Substitutions in an antibody Fv against a universal stress protein

The target is a universal stress protein from Desulfomonile tiedjei: MGKRVLVAVDLHSAPEASITYGIELAARIKAPLSLIAISSSRPQGKSAARLSSSKNIDTVEDKWMDRAAAESQQKAVNLEIFVASGRFLDELIRFVRSQPTIHFIVMAAKDGSKFTSALGRLREEFDGEILLVEKAGKVTRVSDLYVQSSLWENSA

The starting Fv, with heavy (HC) and light (LC) chains each numbered sequentially: VH: EVQLVESGGGLVQPGGSLRLSCAASGFTFSLLSIHWVRQAPGKGLEWVASIDYSDGDTYYADSVKGRFTISADTSKNTAYLQMNSLRAEDTAVYYCARIDIEYLFYPAFYYWGQGTLVTVSS VL: DIQMTQSPSSLSASVGDRVTITCRASQSIGDNLAWYQQKPGKAPKLLIYSASSLLSGVPSRFSGSRSGTDFTLTISSLQPEDFATYYCQQLDSSYAPVATFGQGTKVEIK

The two are predicted to dock like this:
Amino acid sequence: MGKRVLVAVDLHSAPEASITYGIELAARIKAPLSLIAISSSRPQGKSAARLSSSKNIDTVEDKWMDRAAAESQQKAVNLEIFVASGRFLDELIRFVRSQPTIHFIVMAAKDGSKFTSALGRLREEFDGEILLVEKAGKVTRVSDLYVQSSLWENSA
Amino acid sequence: EVQLVESGGGLVQPGGSLRLSCAASGFTFSLLSIHWVRQAPGKGLEWVASIDYSDGDTYYADSVKGRFTISADTSKNTAYLQMNSLRAEDTAVYYCARIDIEYLFYPAFYYWGQGTLVTVSS
Amino acid sequence: DIQMTQSPSSLSASVGDRVTITCRASQSIGDNLAWYQQKPGKAPKLLIYSASSLLSGVPSRFSGSRSGTDFTLTISSLQPEDFATYYCQQLDSSYAPVATFGQGTKVEIK
């Protein structure tokens, strides 16, 4: 039974609410936490690379990664960080397919029909829980009904 | 949609045993706690027991400790309350109740079943 | 270990009245208090979480507040469908394994 929590972020943004929620969820359910940072500035599709296990990956000094590591350690959460390049949801789906222990996906809510359509693809491809975190901290669980309602609102 | 359905209630003699079930649907059941809450006829709500599925820890009200056992079968999305050495004061409607993952920082019982009646009488 | 003292035990009011129900915690619980409504023969329903936050779909005539260890549920203009019993409940914010309910307040409509 997989229970790993995955937080997916854009490498060049700082969605601290998603990271904070993901760390707390992992702590609450005593699960390992993975964080995947996806950069669209390098569209060549390599598999996600574990940041802590490769010396040949471009080093990215980023204060949010240091903060996530510190918060995870404080809450006794085992954190692994991965970096990938490509379109956000395409790379997220590819990573999730390669990682069968993931049961929770946590990511920032975004506006627009492209996000809603891609979210529908993710819902179909992933059997676990998908949790959208808004900037103010509101969390929404993505059900089949949620996807249907969002498609109706955005298809007009 | 999350739904909780209790079953297994009925009439039982003092000293007897009964097993209640709480079946859950609409999301992954196995990773968050579930609680049993009872209400004797004409009385208030009383928390009875909980199980934390993340590590299997169980918690009980003093009034039932040693007599009741809470458990879960995650493959069936079902929690159980095994009630032994039943007494007249255990007569109540038994509800299962659950916290919500969307409100992780604001725990409350967001979901309740409709309850199952247990009557302990000679 | 935490006790919740709820008052009054019952009250009668007319449609349109402002109704106030109080709950006192035996020690500090921060904002970790919820309010439930229960109608005869039905399961309880959550109204308010975190002392003052209204659950989506609950009418705006319901409100909650805290002053220290004293918590208040207010119905600003009582409606016929508000006839019910109301319970406060403490649930520790940290992985909430144990809960404590107040004794309840029955609200009767004249």

Every structure here is modelled and every binding outcome is predicted from it, not measured.

Round 1. The substitution is F to L at HC position 105, in CDR-H3, and the predicted interaction with the target benefits. The phenylalanine lies against Y21 and E24 on a target helix, whereas the leucine in this model touches only E24. No new contact explains the gain, though leucine may fit the space more comfortably. HC L105 is carried forward.

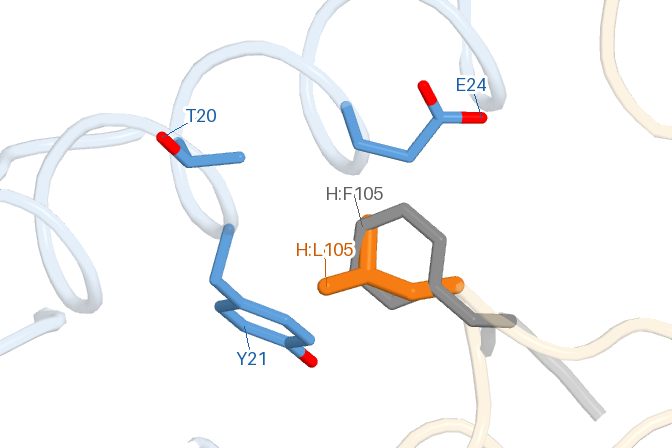
F to L at HC position 105 beside target T20, Y21 and E24, with the old side chain gray, the new one orange and target residues blue. These views use one predicted model apiece and draw its polar contacts as dashes; some don't hold up in repeat predictions, and the text doesn't count them.

Round 2. The substitution is D to F at HC position 55, in CDR-H2. All told, the variant is predicted to bind far more weakly than the best design so far. The aspartate rests against target K30 and forms a salt bridge with it. The variant cannot be placed reliably on the target, but a bulky, neutral ring cannot pair with lysine in that way, which is a likely cause. HC D55 stays.

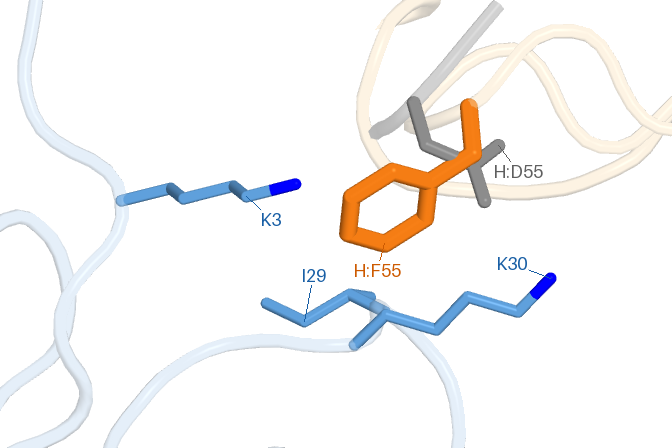
D to F at HC position 55, with target K3, I29 and K30.

Round 3. Given L to A at HC position 104, in CDR-H3, predicted binding drops sharply. The leucine nestles among Y21, E24, L25 and R28 of the target helix. The alanine variant yields no trustworthy model of the complex; presumably a methyl group is too short to cover this patch. The substitution is discarded.

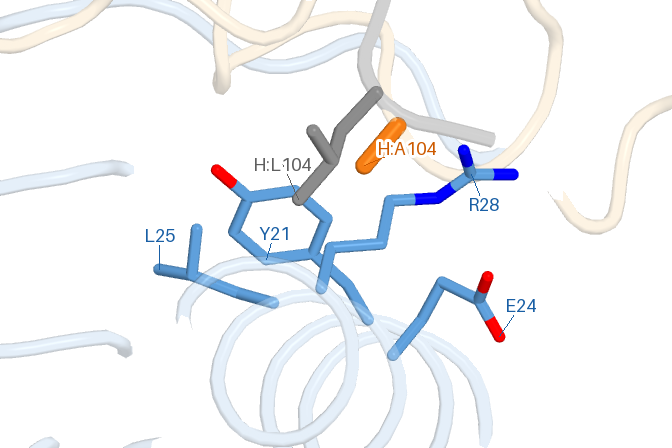
L to A at HC position 104, with target Y21, E24, L25 and R28.

Round 4. Introduced into the best design so far, L to H at HC position 31, in CDR-H1, produces a loss in predicted binding. Leucine makes a nonpolar contact with target F104, while histidine only grazes target H103 and E129. The binder also shifts: HC S54 moves from target I29 to K3, HC I101 reaches target E129 and R141, and target K30 loses its salt bridge to HC D52 and its packing with HC D55. The cost may therefore be spread across the interface. HC L31 stays.

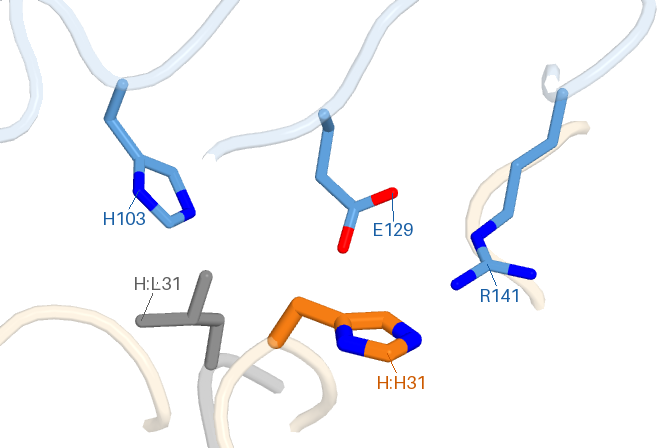
L to H at HC position 31, with the old binder laid onto the new pose beside target H103, E129 and R141.

Round 5. CDR-H3 receives both I to E at HC position 99 and L to V at HC position 104, and the modelled interaction benefits. Where isoleucine scarcely reaches target R28, glutamate forms a salt bridge with it. Valine keeps the leucine's contacts with target Y21, E24, L25 and R28 and adds a backbone hydrogen bond to R28, and HC L32 now leans on that arginine too. Pairing its positive charge makes chemical sense, but neither substitution is tested alone, so the gain belongs to the pair. Both are carried forward.

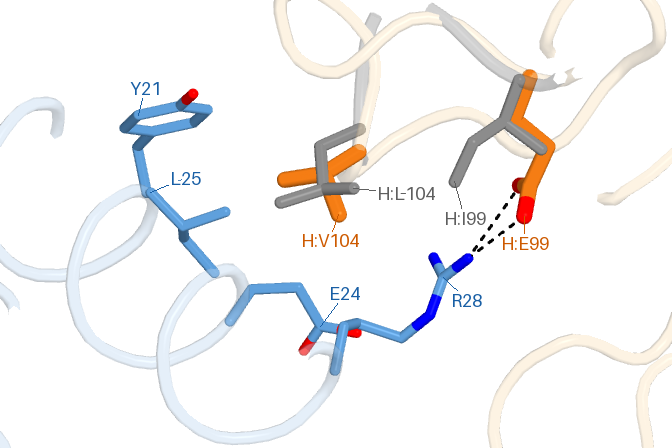
I to E at HC position 99 and L to V at HC position 104, with target Y21, E24, L25 and R28.

Round 6. The substitution is S to Y at LC position 94, in CDR-L3. Overall, the variant is expected to bind much more weakly. Serine has no consistent contact with the target, whereas tyrosine lies against target K75 and hydrogen bonds to it. These contacts do not explain the loss, a reminder that touching more of the target need not help. LC S94 stays.

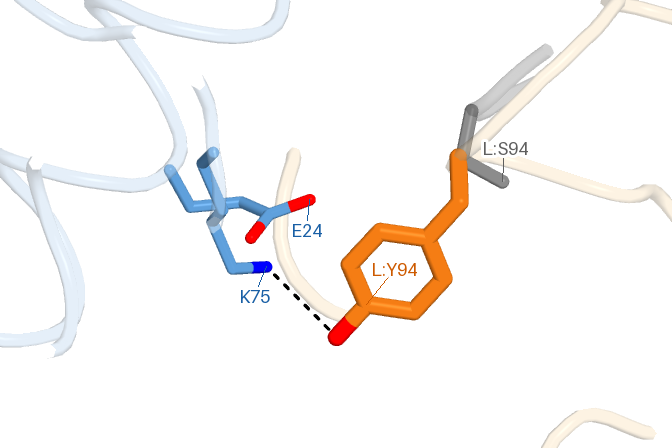
S to Y at LC position 94, with target E24 and K75.

Round 7. With S to V at LC position 93, also in CDR-L3, predicted binding rises. Serine touches target R28 and makes both side-chain and backbone hydrogen bonds to it; valine keeps only the packing. Elsewhere HC S54 settles against target K30, while the HC D52 salt bridge to K30 and the HC V104 backbone bond to R28 disappear. A gain despite these polar losses suggests that a nonpolar neighbor suits this side of the arginine, which has a hydrocarbon stem as well as a charge. LC V93 is carried forward.

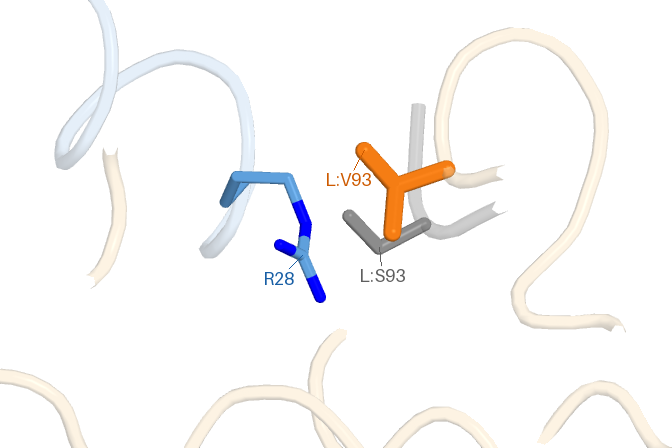
S to V at LC position 93, with target R28.

Round 8. Placed in the best design so far, L to Y at HC position 31 produces essentially no net change in predicted binding. Tyrosine preserves the leucine's contact with target F104 and adds packing and hydrogen bonds with target H103 and E129. The HC D52 salt bridge to target K30 also returns. Since histidine loses F104 and fares worse, that contact may be what matters, with the new hydrogen bonds perhaps only repaying the cost of displacing water. HC L31 stays.

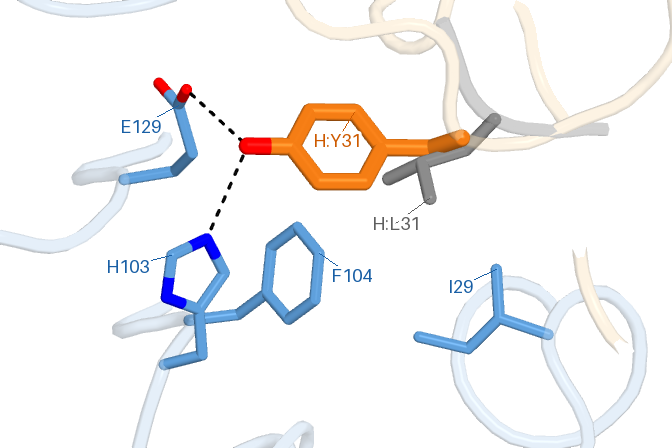
L to Y at HC position 31, with target I29, H103, F104 and E129.

Round 9. The substitution is V to R at HC position 104, and the predicted interaction suffers badly. Valine sits among target Y21, E24, L25 and R28, while the arginine variant has no dependable placement. A long, positive side chain probably crowds this patch and may repel target R28. HC V104 stays.

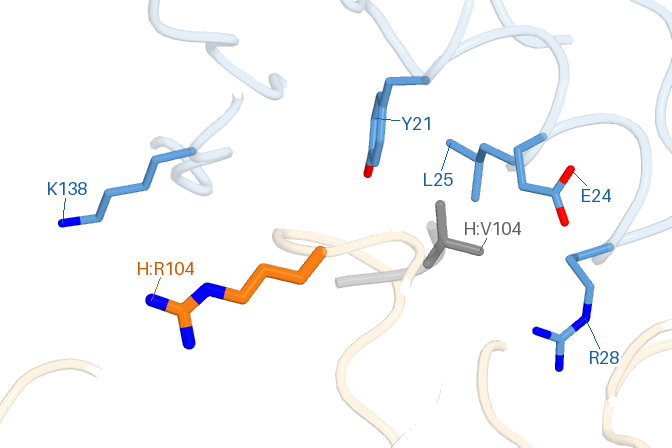
V to R at HC position 104, with the variant laid onto the earlier design's pose beside target Y21, E24, L25, R28 and K138.

Round 10. The substitution is V to Q at LC position 93. On balance, the variant is predicted to bind more weakly. Like valine, glutamine touches target R28, and it adds a hydrogen bond there. The HC V104 backbone bond to R28 and the HC D52 salt bridge to target K30 both reappear. Serine and glutamine thus both trail valine, which supports a preference for compact, nonpolar packing here. LC V93 stays.

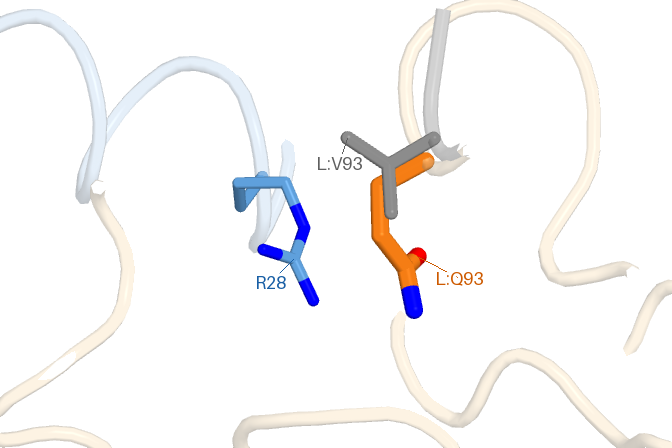
V to Q at LC position 93, with target R28.

Round 11. Given L to I at HC position 105, computed binding drops steeply. In the best design so far, the leucine touches both target Y21 and E24; isoleucine reaches only E24. HC V104 also loses its contact with E24, although HC I101 gains target L131 and HC D52 pairs with target K30. Isoleucine branches closer to the backbone than leucine, which may disturb how the loop sits on the helix. HC L105 stays.

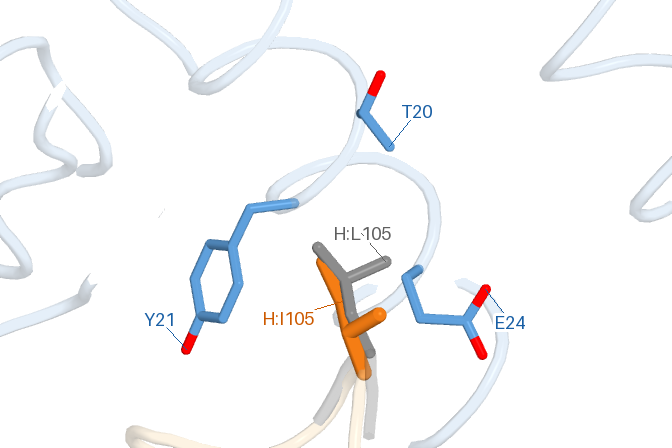
L to I at HC position 105, with target T20, Y21 and E24.

Round 12. Introduced into the best design so far, L to F at HC position 105, a return to the starting residue, produces a large predicted loss. The ring keeps target Y21 and E24 and extends to T20. HC G26 gains a backbone hydrogen bond to target R141 and HC I101 meets target L131, while HC D55 no longer lies against target K30. The contacts offer no clear explanation, but the result agrees with round 1: leucine's shape seems to fit better. HC L105 stays.

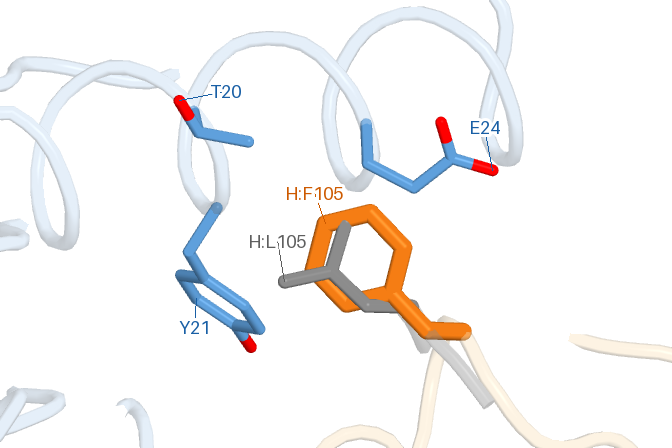
L to F at HC position 105, with target T20, Y21 and E24.

Round 13. The substitution is E to F at HC position 102, in CDR-H3, and the modelled interaction suffers. Glutamate runs along V139, T140 and R141 of a target strand and hydrogen bonds to the R141 backbone. Phenylalanine touches target L131, V139 and R141 but gives up T140 and that bond. Elsewhere HC T28 gains a hydrogen bond to target R141 and HC F29 meets target F104, apparently too little to replace the polar anchor. HC E102 stays.

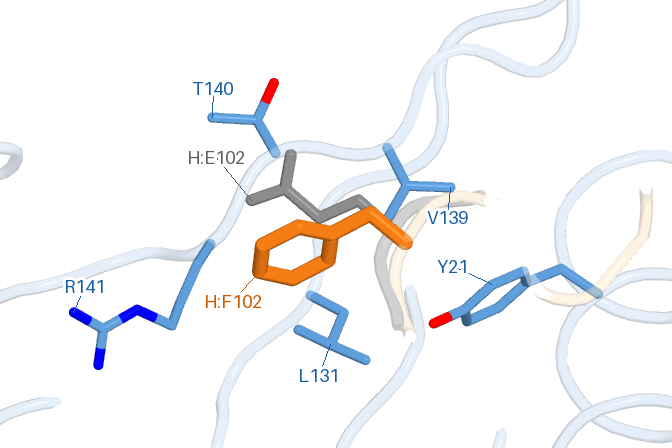
E to F at HC position 102, with target Y21, L131, V139, T140 and R141.

Round 14. The substitution is L to W at HC position 32, in CDR-H1. All told, the variant is expected to bind far more weakly. Leucine rests on target R28, whereas tryptophan contacts target L25 instead. HC S54 loses its hydrogen bond and packing with target K30, though HC D52 gains a salt bridge there. The large ring plausibly unsettles the fit around both basic residues. HC L32 stays.

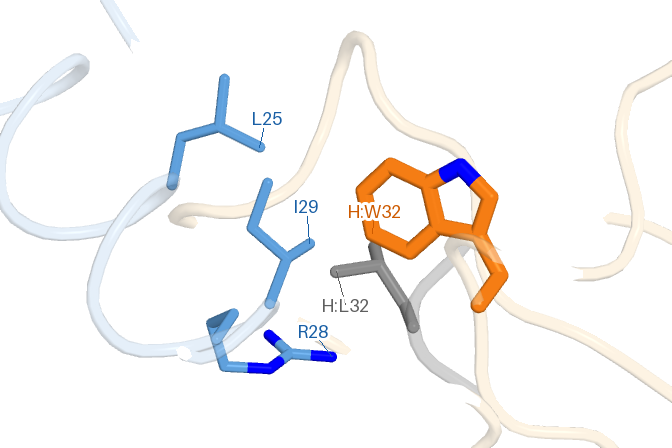
L to W at HC position 32, with target L25, R28 and I29.

Round 15. With L to E at HC position 32 and E to D at HC position 99 together, predicted binding falls a long way. Beforehand, the leucine lies against target R28 and the glutamate forms a salt bridge with it; afterward, the binder's position is too uncertain to read contacts from. The shorter aspartate may not reach, or a charge at HC position 32 may spoil the packing, and the effects cannot be separated. Neither substitution is kept.

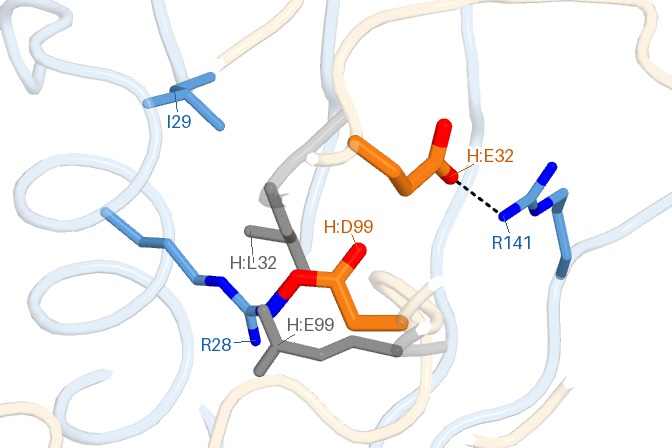
L to E at HC position 32 and E to D at HC position 99, with target R28, I29 and R141.

The best design overall comes from round 7. It carries I to E at HC position 99, L to V at HC position 104, F to L at HC position 105 and S to V at LC position 93. It is predicted to bind far better than the start, and its interface is modelled with confidence.

Its sequence: VH: EVQLVESGGGLVQPGGSLRLSCAASGFTFSLLSIHWVRQAPGKGLEWVASIDYSDGDTYYADSVKGRFTISADTSKNTAYLQMNSLRAEDTAVYYCAREDIEYVLYPAFYYWGQGTLVTVSS VL: DIQMTQSPSSLSASVGDRVTITCRASQSIGDNLAWYQQKPGKAPKLLIYSASSLLSGVPSRFSGSRSGTDFTLTISSLQPEDFATYYCQQLDVSYAPVATFGQGTKVEIK

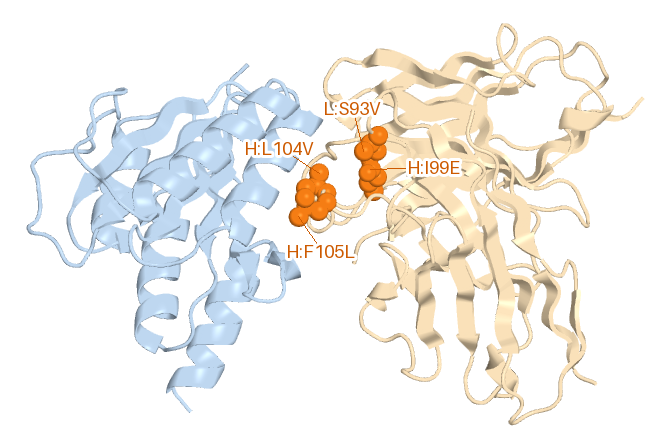
The whole final complex, with the target pale blue, the binder pale orange and side chains that differ from the start as orange spheres.

Against this target, the predictions favor medium-sized aliphatic side chains on the helix bearing Y21, E24, L25 and R28: valine at HC 104, where leucine also serves, and specifically leucine at HC 105. Around target R28, they favor glutamate at HC 99 as a charge partner, though it is never tested alone, with nonpolar packing from HC L32 and LC V93. Target F104 is covered by leucine or tyrosine at HC 31 and by HC I101, which is never varied.

The favored polar anchors are HC D55 against target K30 and HC E102 on the target R141 backbone. HC S54 and HC T28, also never varied, add hydrogen bonds to target K30 and E129 respectively. The predictions disfavor replacing either acidic anchor with phenylalanine, a tiny or long positive residue at HC 104, histidine at HC 31, polar residues at LC 93, and aromatic bulk at HC 32, HC 105 or LC 94. Throughout, a well-fitting shape appears to count for more than added contacts.